Researcher: The surface this minibinder covers is a patch of strands and adjoining loops on a DUF1642 domain-containing protein.

The target sequence is MKMTVVTINMTEIIAPFIKKGEWVAFEGKDYTMYAEVEDIAFVNTSGCIAVYGAWGNESVMNVGDKGWQFAEQCRKATEDEQYWEERRRVFAARGRKNNEFHPGDFASNDKAVLTVQHQDHETGIVTVLVNNSDESFQVDPKELEIYFFAEDMAG

The starting binder is MSKRFFIFRLYTEDGPTPGHQIEAKNEKEAREKAKKRAKRYGAESAELLGEYETFAEALEAEMRY

Folding the sequences together gives this model.
Amino acid sequence: MKMTVVTINMTEIIAPFIKKGEWVAFEGKDYTMYAEVEDIAFVNTSGCIAVYGAWGNESVMNVGDKGWQFAEQCRKATEDEQYWEERRRVFAARGRKNNEFHPGDFASNDKAVLTVQHQDHETGIVTVLVNNSDESFQVDPKELEIYFFAEDMAG
Amino acid sequence: MSKRFFIFRLYTEDGPTPGHQIEAKNEKEAREKAKKRAKRYGAESAELLGEYETFAEALEAEMRY
């Protein structure tokens, strides 16, 4: 009896919800890493499905480093996971640590436009001034959305 | 223009690692990227194992190393 080898696109079967341009989470042993999917490939000789992209999280600075992870260990990233990782990468692109604010940054707390006065090195707490006002207050950096980095507004 | 895929083996004090894929335009750029990645992994050196046109081709080759 002749055995016929059927070649199937396992990418479509095993990971039907992982597509280029989507954000995914890789579940490692003691960590989670995120990537926007750049490519997906099936390796016939091993039966592996791999997800290629720039993988990273807060603990791993990987801007510019790309690699692959097994699709079996990946899931779709949540909206919050995508938001925080994309945010981290925006800060990293300017050489800043995650949630690092500098004097002169423009930010928002969903109610007002704020100007950053300083950030406490130890606690991370940010002192801001409400634009068009004399009033300042302190806020957790995670509550701020960056509008303009100070260095981007310099002429 | 089109990026290619290079596979390097990193050599650490504990021995060689599995291959690492590096996306680059040419071998010179690939070696520069491999050197930076080697530092991050604590590796002493990196050996170029192959050059491929697509991620899938590189991945299949990597599985054979």
């Amino acid at each position: 009896m002749k055995m016929t080898v059927v070649t199937i696109n396992m990418t479509e079967i095993i990971a039907p919800f992982i597509k280029k341009g989507e954000w995914v989470a890789f579940e490692g042993k003691d960590y989670t890493m995120y990537a926007e999917v750049e490519d997906i490939a099936f390796v016939n000789t091993s039966g592996c499905i791999a997800v290629y992209g720039a993988w990273g999280n807060e603990s791993v600075m990987n801007v510019g480093d790309k690699g692959w992870q097994f699709a079996e260990q990946c899931r779709k990233a949540t909206e919050d996971e995508q938001y925080w990782e994309e945010r981290r990468r925006v800060f990293a692109a300017r050489g800043r640590k995650n949630n690092e604010f500098h004097p002169g940054d423009f930010a928002s707390n969903d109610k007002a436009v704020l100007t950053v006065q300083h950030q406490d090195h130890e606690t991370g707490i940010v002192t801001v001034l409400v634009n068009n006002s004399d009033e300042s207050f302190q806020v957790d950096p995670k509550e701020l959305e960056i509008y303009f980095f100070a260095e981007d507004m310099a002429g | 223009m089109s990026k290619r895929f290079f596979i390097f083996r990193l050599y650490t004090e504990d021995g060689p690692t599995p291959g690492h894929q590096i996306e680059a335009k040419n071998e010179k750029e690939a070696r520069e990227k491999a050197k930076k990645r080697a530092k991050r992994y604590g590796a002493e050196s990196a050996e170029l194992l192959g050059e491929y046109e697509t991620f899938a081709e590189a991945l299949e080759a990597e599985m054979r190393y």

How do the two meet?

Modeller: The target's strands present Ala41, Val43, Ala50, Tyr52 and Trp68, a largely nonpolar surface bordered by the charged Glu38, Asp65 and Lys66. The binder lays its second helix across the nonpolar part, while its strands and first helix reach Tyr52 and the charged border. Every structure and effect discussed here is computed rather than measured, with outcomes resting on how a structure prediction rates the interface. Each step is compared with the best design so far, called the reference.

Researcher: The first mutation is E62Q. Binder Glu62, on the second helix, hydrogen bonds to target Trp68. Does the change weaken or strengthen the predicted association?

Modeller: It does neither, so the starting design remains the reference. Gln62 makes the same hydrogen bond. Glutamine has a similar shape and still offers an oxygen to the indole NH, which suggests that this contact does not need a negative charge.

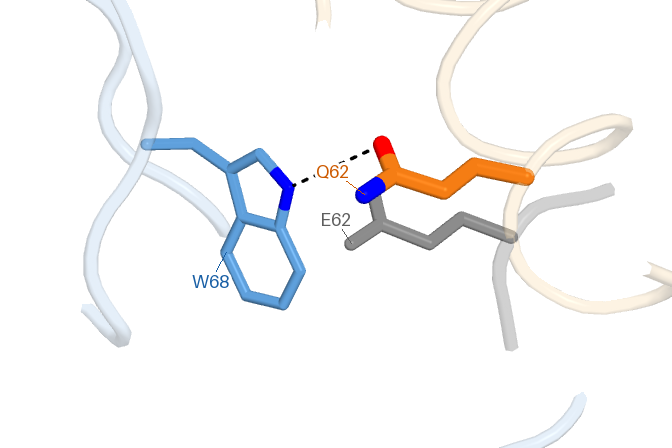
E62Q beside target Trp68, with the old side chain in gray, the new one in orange and the target in blue. These views use one predicted model apiece and draw its polar contacts as dashes; the text follows the consensus of the predictions, so the two can differ.

Researcher: E62R puts arginine in place of that same partner of target Trp68. Is it predicted to improve on the reference?

Modeller: No, it is a large step backward, and the binder can no longer be placed reliably. Arginine is longer and positive, and its side chain donates hydrogen bonds rather than accepting them, so it probably cannot serve the indole as glutamate and glutamine do.

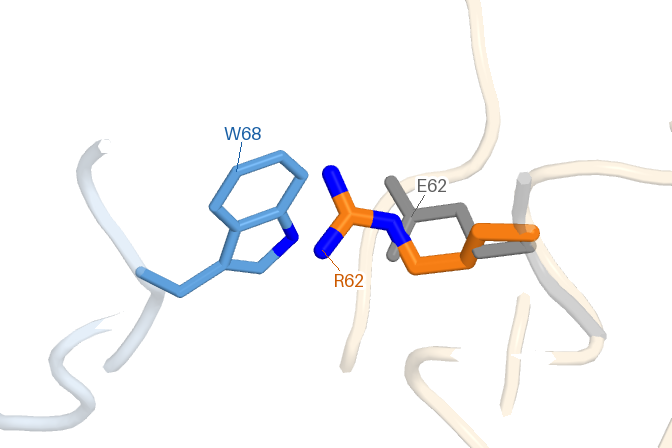
E62R overlaid on the earlier design's pose, with target Trp68.

Researcher: Next come E23L and L59F together. Binder Glu23, on the second strand, hydrogen bonds to target Tyr52 and forms a salt bridge with Lys66, close to the like charge of Glu38. Binder Leu59, on the second helix, rests against target Val43, Ala50 and Trp68. I need a binder at least as good as the reference. Does this one clear that bar?

Modeller: No, it is predicted to fall far short, with no dependable pose to inspect. Leucine cannot make glutamate's polar contacts, and phenylalanine may crowd the nonpolar patch, but the two effects cannot be separated.

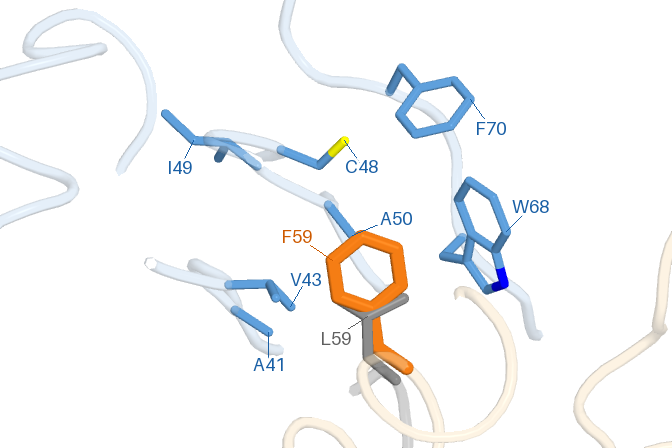
L59F among target residues including Ala41, Val43, Ala50 and Trp68.

Researcher: A56K and E62Y both alter the second helix, where binder Ala56 grazes target Ala41 and binder Glu62 bonds to target Trp68. Is the modelled association stronger or weaker?

Modeller: Much weaker, and the arrangement of the complex becomes uncertain. Lysine may be too large and charged for that spot, or tyrosine may be unable to reproduce the hydrogen bond. Either or both could be responsible.

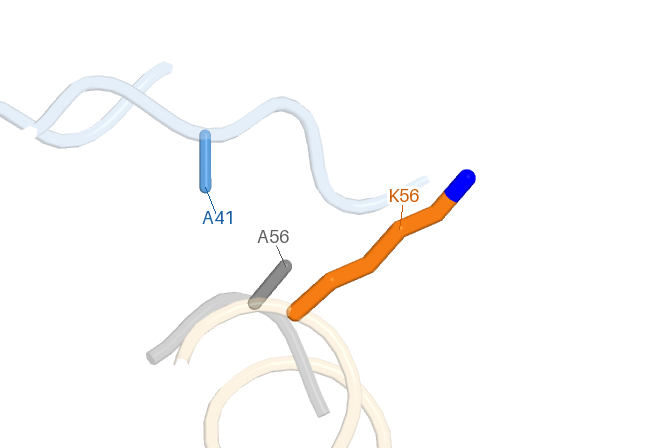
A56K superimposed on the earlier design's pose, beside target Ala41.

Researcher: L59S changes only the binder leucine lying against target Val43, Ala50 and Trp68. Should I expect an improvement?

Modeller: No, the prediction is a major setback, with no trustworthy placement. Serine is small and polar, so it would likely leave those hydrophobic side chains poorly covered.

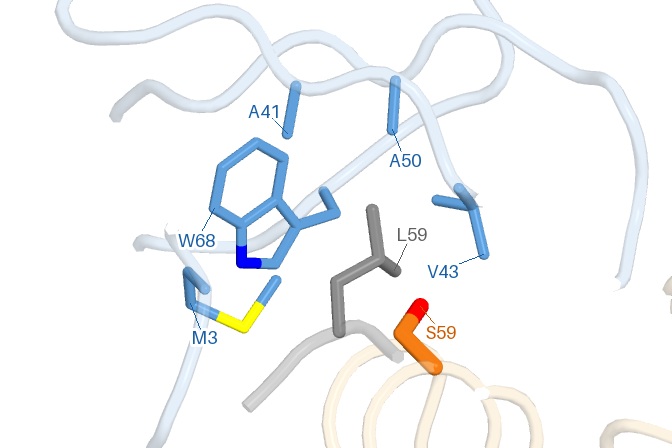
L59S with target Met3, Ala41, Val43, Ala50 and Trp68.

Researcher: Now E23Y with E60D. Binder Glu23 pairs with target Tyr52 and Lys66, while binder Glu60, on the second helix, only brushes target Val43 and Thr45. Does this variant at least match the reference?

Modeller: No, it ranks far below it in the predictions, and its contacts cannot be read with confidence. Tyrosine cannot form the salt bridge and aspartate shortens the reach of position 60, though this step does not show which matters.

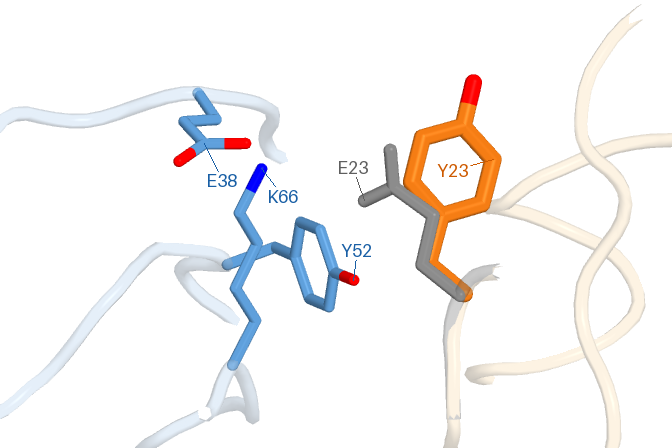
E23Y laid over the earlier design's pose, with target Glu38, Tyr52 and Lys66.

Researcher: M63A trims binder Met63, which sits on the second helix against target Val43 and Trp68. Does that strengthen or weaken predicted binding?

Modeller: It weakens it greatly, and no clear binding mode emerges. Alanine's methyl group probably cannot reach the surface that the long, flexible methionine covers.

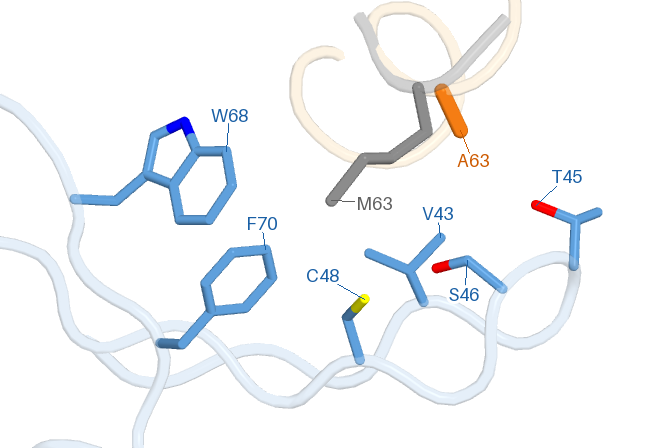
M63A on the earlier design's pose, with target residues including Val43, Trp68 and Phe70.

Researcher: L59V puts valine where binder Leu59 meets target Val43, Ala50 and Trp68. Is that a predicted improvement?

Modeller: Yes, an improvement, and it becomes the reference. Val59 keeps target Val43 and Trp68 but gives up Ala50. Elsewhere, binder Tyr41 gains a hydrogen bond to target Asp65, and binder Glu60 settles against target Asn44 and bonds to its backbone. A shorter side chain that is still hydrophobic may let the helix sit differently, bringing its neighbour to the loop.

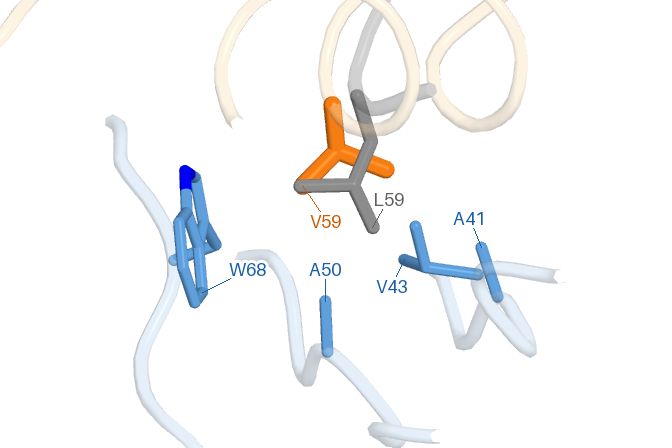
L59V with target Ala41, Val43, Ala50 and Trp68.

Researcher: With Val59 carried forward, the next mutation is F55M. Binder Phe55, on the second helix, contacts target Asp39, Ile40, Ala41, Ala50, Tyr52 and Trp68. Is the variant at least as good as the reference?

Modeller: No, it is computed to be far worse, without a reliable pose. Methionine is hydrophobic too, so the likely loss is the broad, rigid ring that spans this surface and meets the target's aromatic side chains.

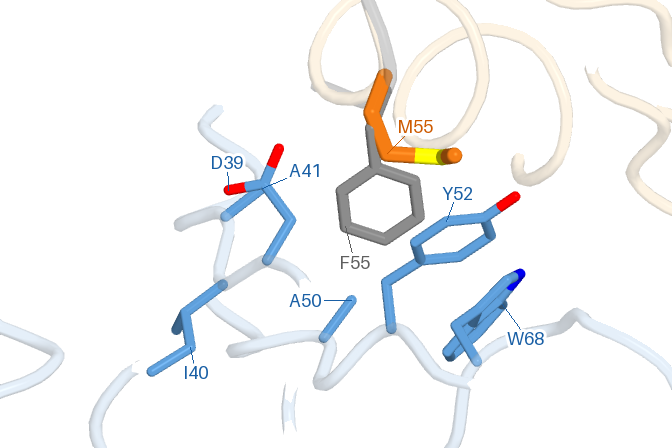
F55M overlaid on the earlier design's pose, with target Asp39, Ile40, Ala41, Ala50, Tyr52 and Trp68.

Researcher: E23R comes with E60W. Binder Glu23 lies against and bonds to target Tyr52 and Lys66. Binder Glu60 now touches target Val43 and Asn44, and hydrogen bonds to the Asn44 and Thr45 backbone and the Thr45 side chain. Which way does the predicted association move?

Modeller: It weakens sharply, leaving the binder's position unresolved. Arginine could be repelled by target Lys66, despite the acidic Glu38 nearby, and bulky tryptophan is a poor substitute for a hydrogen bond acceptor at the loop. Neither can be blamed alone.

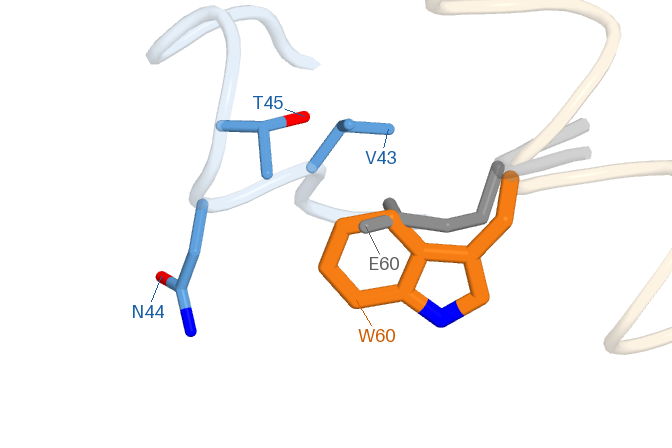
E60W beside target Val43, Asn44 and Thr45.

Researcher: R37V is paired with E62R. Binder Arg37, on the first helix, leans on target Asp65 and bonds to the backbone of Lys66. Binder Glu62 both touches and bonds to target Trp68. Is the pair expected to improve on the reference?

Modeller: No, it is a long step backward, with no credible docking. Valine would lose arginine's reach and hydrogen bond, but E62R alone is already damaging in the starting design, so this says little about position 37.

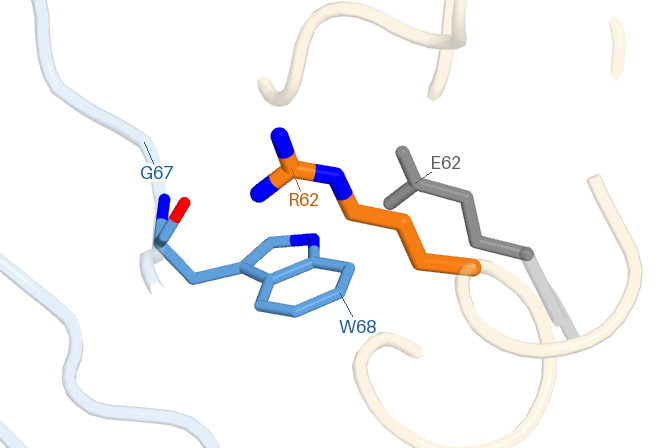
E62R placed on the earlier design's pose, near target Gly67 and Trp68.

Researcher: E23G removes the binder side chain that engages target Tyr52 and Lys66 and sits near Glu38. Does it meet the standard of the reference?

Modeller: No, the prediction misses it by a wide margin and gives no settled pose. Here position 23 changes alone, and its contacts appear to be worth more than any relief from repulsion by target Glu38. Glycine may also loosen the binder's strand.

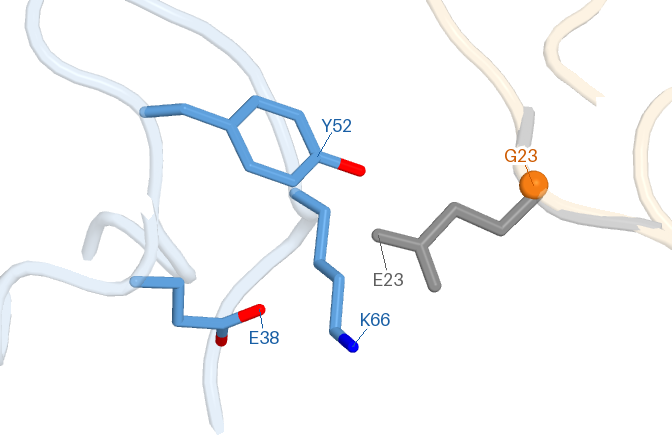
E23G superimposed on the earlier design's pose, with target Glu38, Tyr52 and Lys66.

Researcher: E62R now appears alone in the Val59 design, again replacing the glutamate bonded to target Trp68. Is modelled binding weakened or strengthened?

Modeller: Greatly weakened, and the new contacts are too uncertain to describe. The same result in both backgrounds supports the idea that this position needs an acceptor of moderate size.

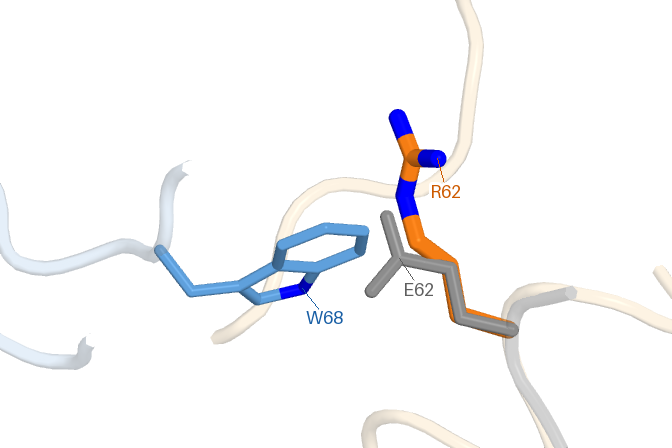
E62R next to target Trp68.

Researcher: Q21M is on the second strand, where binder Gln21 makes only glancing contact with target Tyr52, Lys66 and Trp68. Do the predictions put it ahead of the reference?

Modeller: Yes, and Met21 joins Val59 in the new reference. The methionine nestles against target Tyr52 and Trp68, and its flexible, sulfur-containing chain probably suits those rings better than a polar amide does. The gain comes even though target Asp65 loses its packing with binder Arg37 and its hydrogen bond with binder Tyr41.

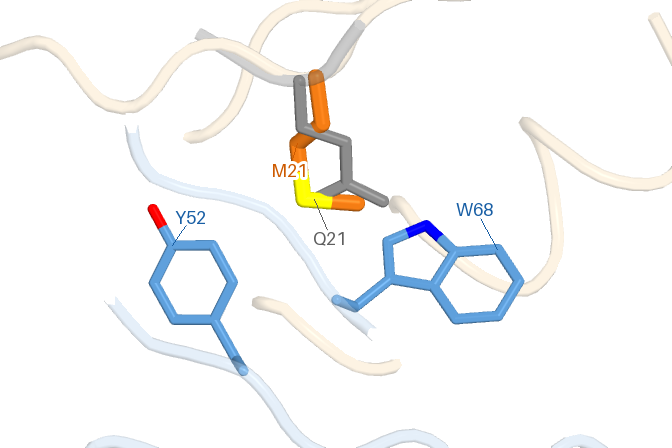
Q21M with target Tyr52 and Trp68.

Researcher: Next are V59L and E60N. Binder Val59 contacts target Val43 and Trp68, and binder Glu60 lies along target Val43, Asn44 and Thr45, hydrogen bonding to Asn44 and Thr45. Does this variant clear the bar set by the reference?

Modeller: Yes, it is predicted to surpass it, and both mutations are kept alongside Met21. The restored Leu59 covers target Ala41, Val43, Ala50 and Trp68. Binder Asn60 touches target Asn44 and bonds to the backbone of Phe42 and Asn44, while binder Met63 loses a contact with target Phe70. Asparagine can both donate and accept hydrogen bonds, which suits exposed backbone. Since valine beats leucine earlier with Glu60 present, the best size at 59 may depend on its neighbours, but neither mutation is isolated here.

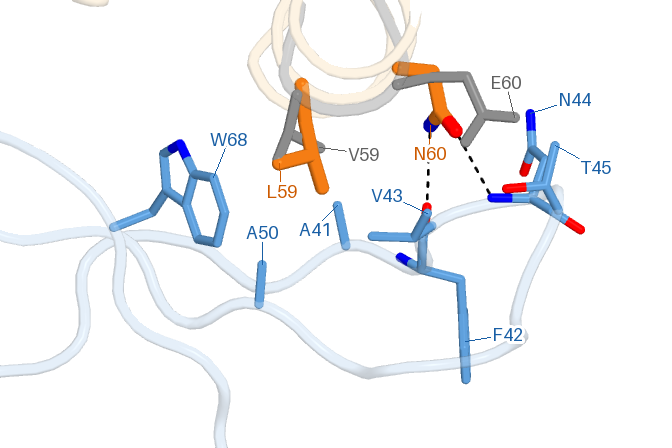
V59L and E60N with target Ala41, Phe42, Val43, Asn44, Thr45, Ala50 and Trp68.

Researcher: F5S changes binder Phe5, on the first strand, which rests against target Tyr52. Does the computed association strengthen or weaken?

Modeller: It weakens severely, and the binder has no well-defined placement. Serine would remove the contact between the rings, and it might also disturb the binder's own packing.

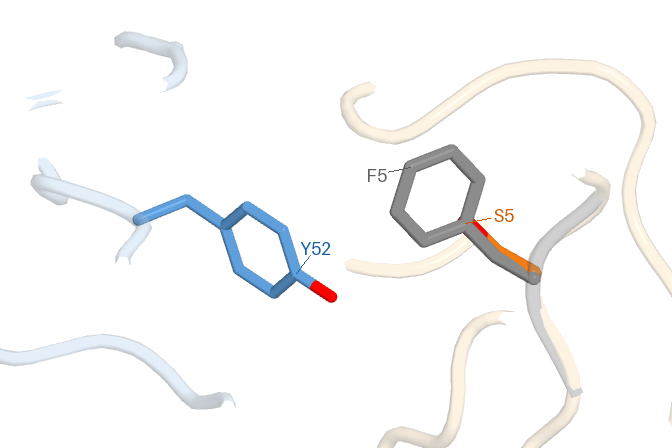
F5S laid over the earlier design's pose, beside target Tyr52.

Researcher: L59M replaces the binder leucine covering target Ala41, Val43, Ala50 and Trp68. Is it predicted to be an improvement?

Modeller: No, a step backward, so leucine stays. Met59 touches the same target residues, so the contacts do not explain the drop. Possibly a branched, less flexible side chain fits more snugly.

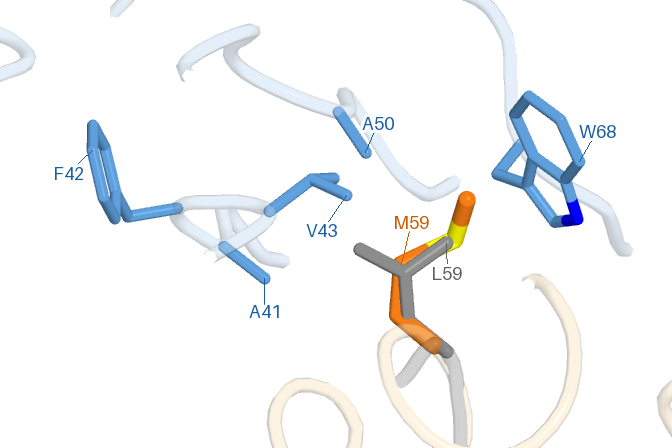
L59M with target Ala41, Phe42, Val43, Ala50 and Trp68.

Researcher: K36E reverses the charge of binder Lys36, a first-helix residue with no consistent contact with the target. Is it at least as good as the reference?

Modeller: Yes, it roughly matches it in the predictions, and the reference keeps Lys36. Glu36 makes no lasting contact either, which is probably why the charge matters little.

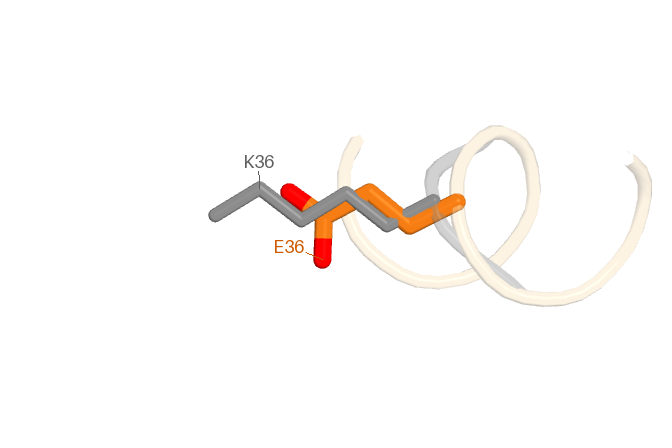
K36E, with no target residue near enough to be drawn.

Researcher: Which design is best overall?

Modeller: The one carrying Q21M and E60N, with position 59 back at leucine. It ranks far above the start, and its interface is predicted with confidence.

Its sequence is MSKRFFIFRLYTEDGPTPGHMIEAKNEKEAREKAKKRAKRYGAESAELLGEYETFAEALNAEMRY

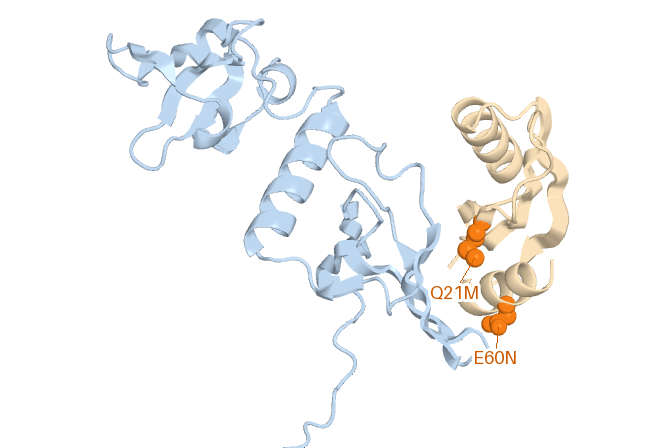
The whole final complex, with the target in pale blue, the binder in pale orange and the side chains that differ from the start as orange spheres.

Researcher: What does this target want from a binder?

Modeller: The predictions favor close hydrophobic cover over target Val43, Ala50, Tyr52 and Trp68. On the binder, that means aromatic rings at 5 and 55, methionines at 21 and 63, and a branched aliphatic residue at 59, either leucine or valine depending on its surroundings.

Around that core they favor matched polar partners: binder Glu23 for target Tyr52 and Lys66, glutamate or glutamine at 62 for target Trp68, and Asn60, in company with Leu59, for the target backbone at Phe42 and Asn44. Binder Arg37 and Arg40 form salt bridges with target Asp65 in the final model, although no step tests either alone.

They disfavor small residues in place of the binder's contacts at 5, 23 and 63, serine or methionine at 59, loss of the ring at 55, and arginine at 62.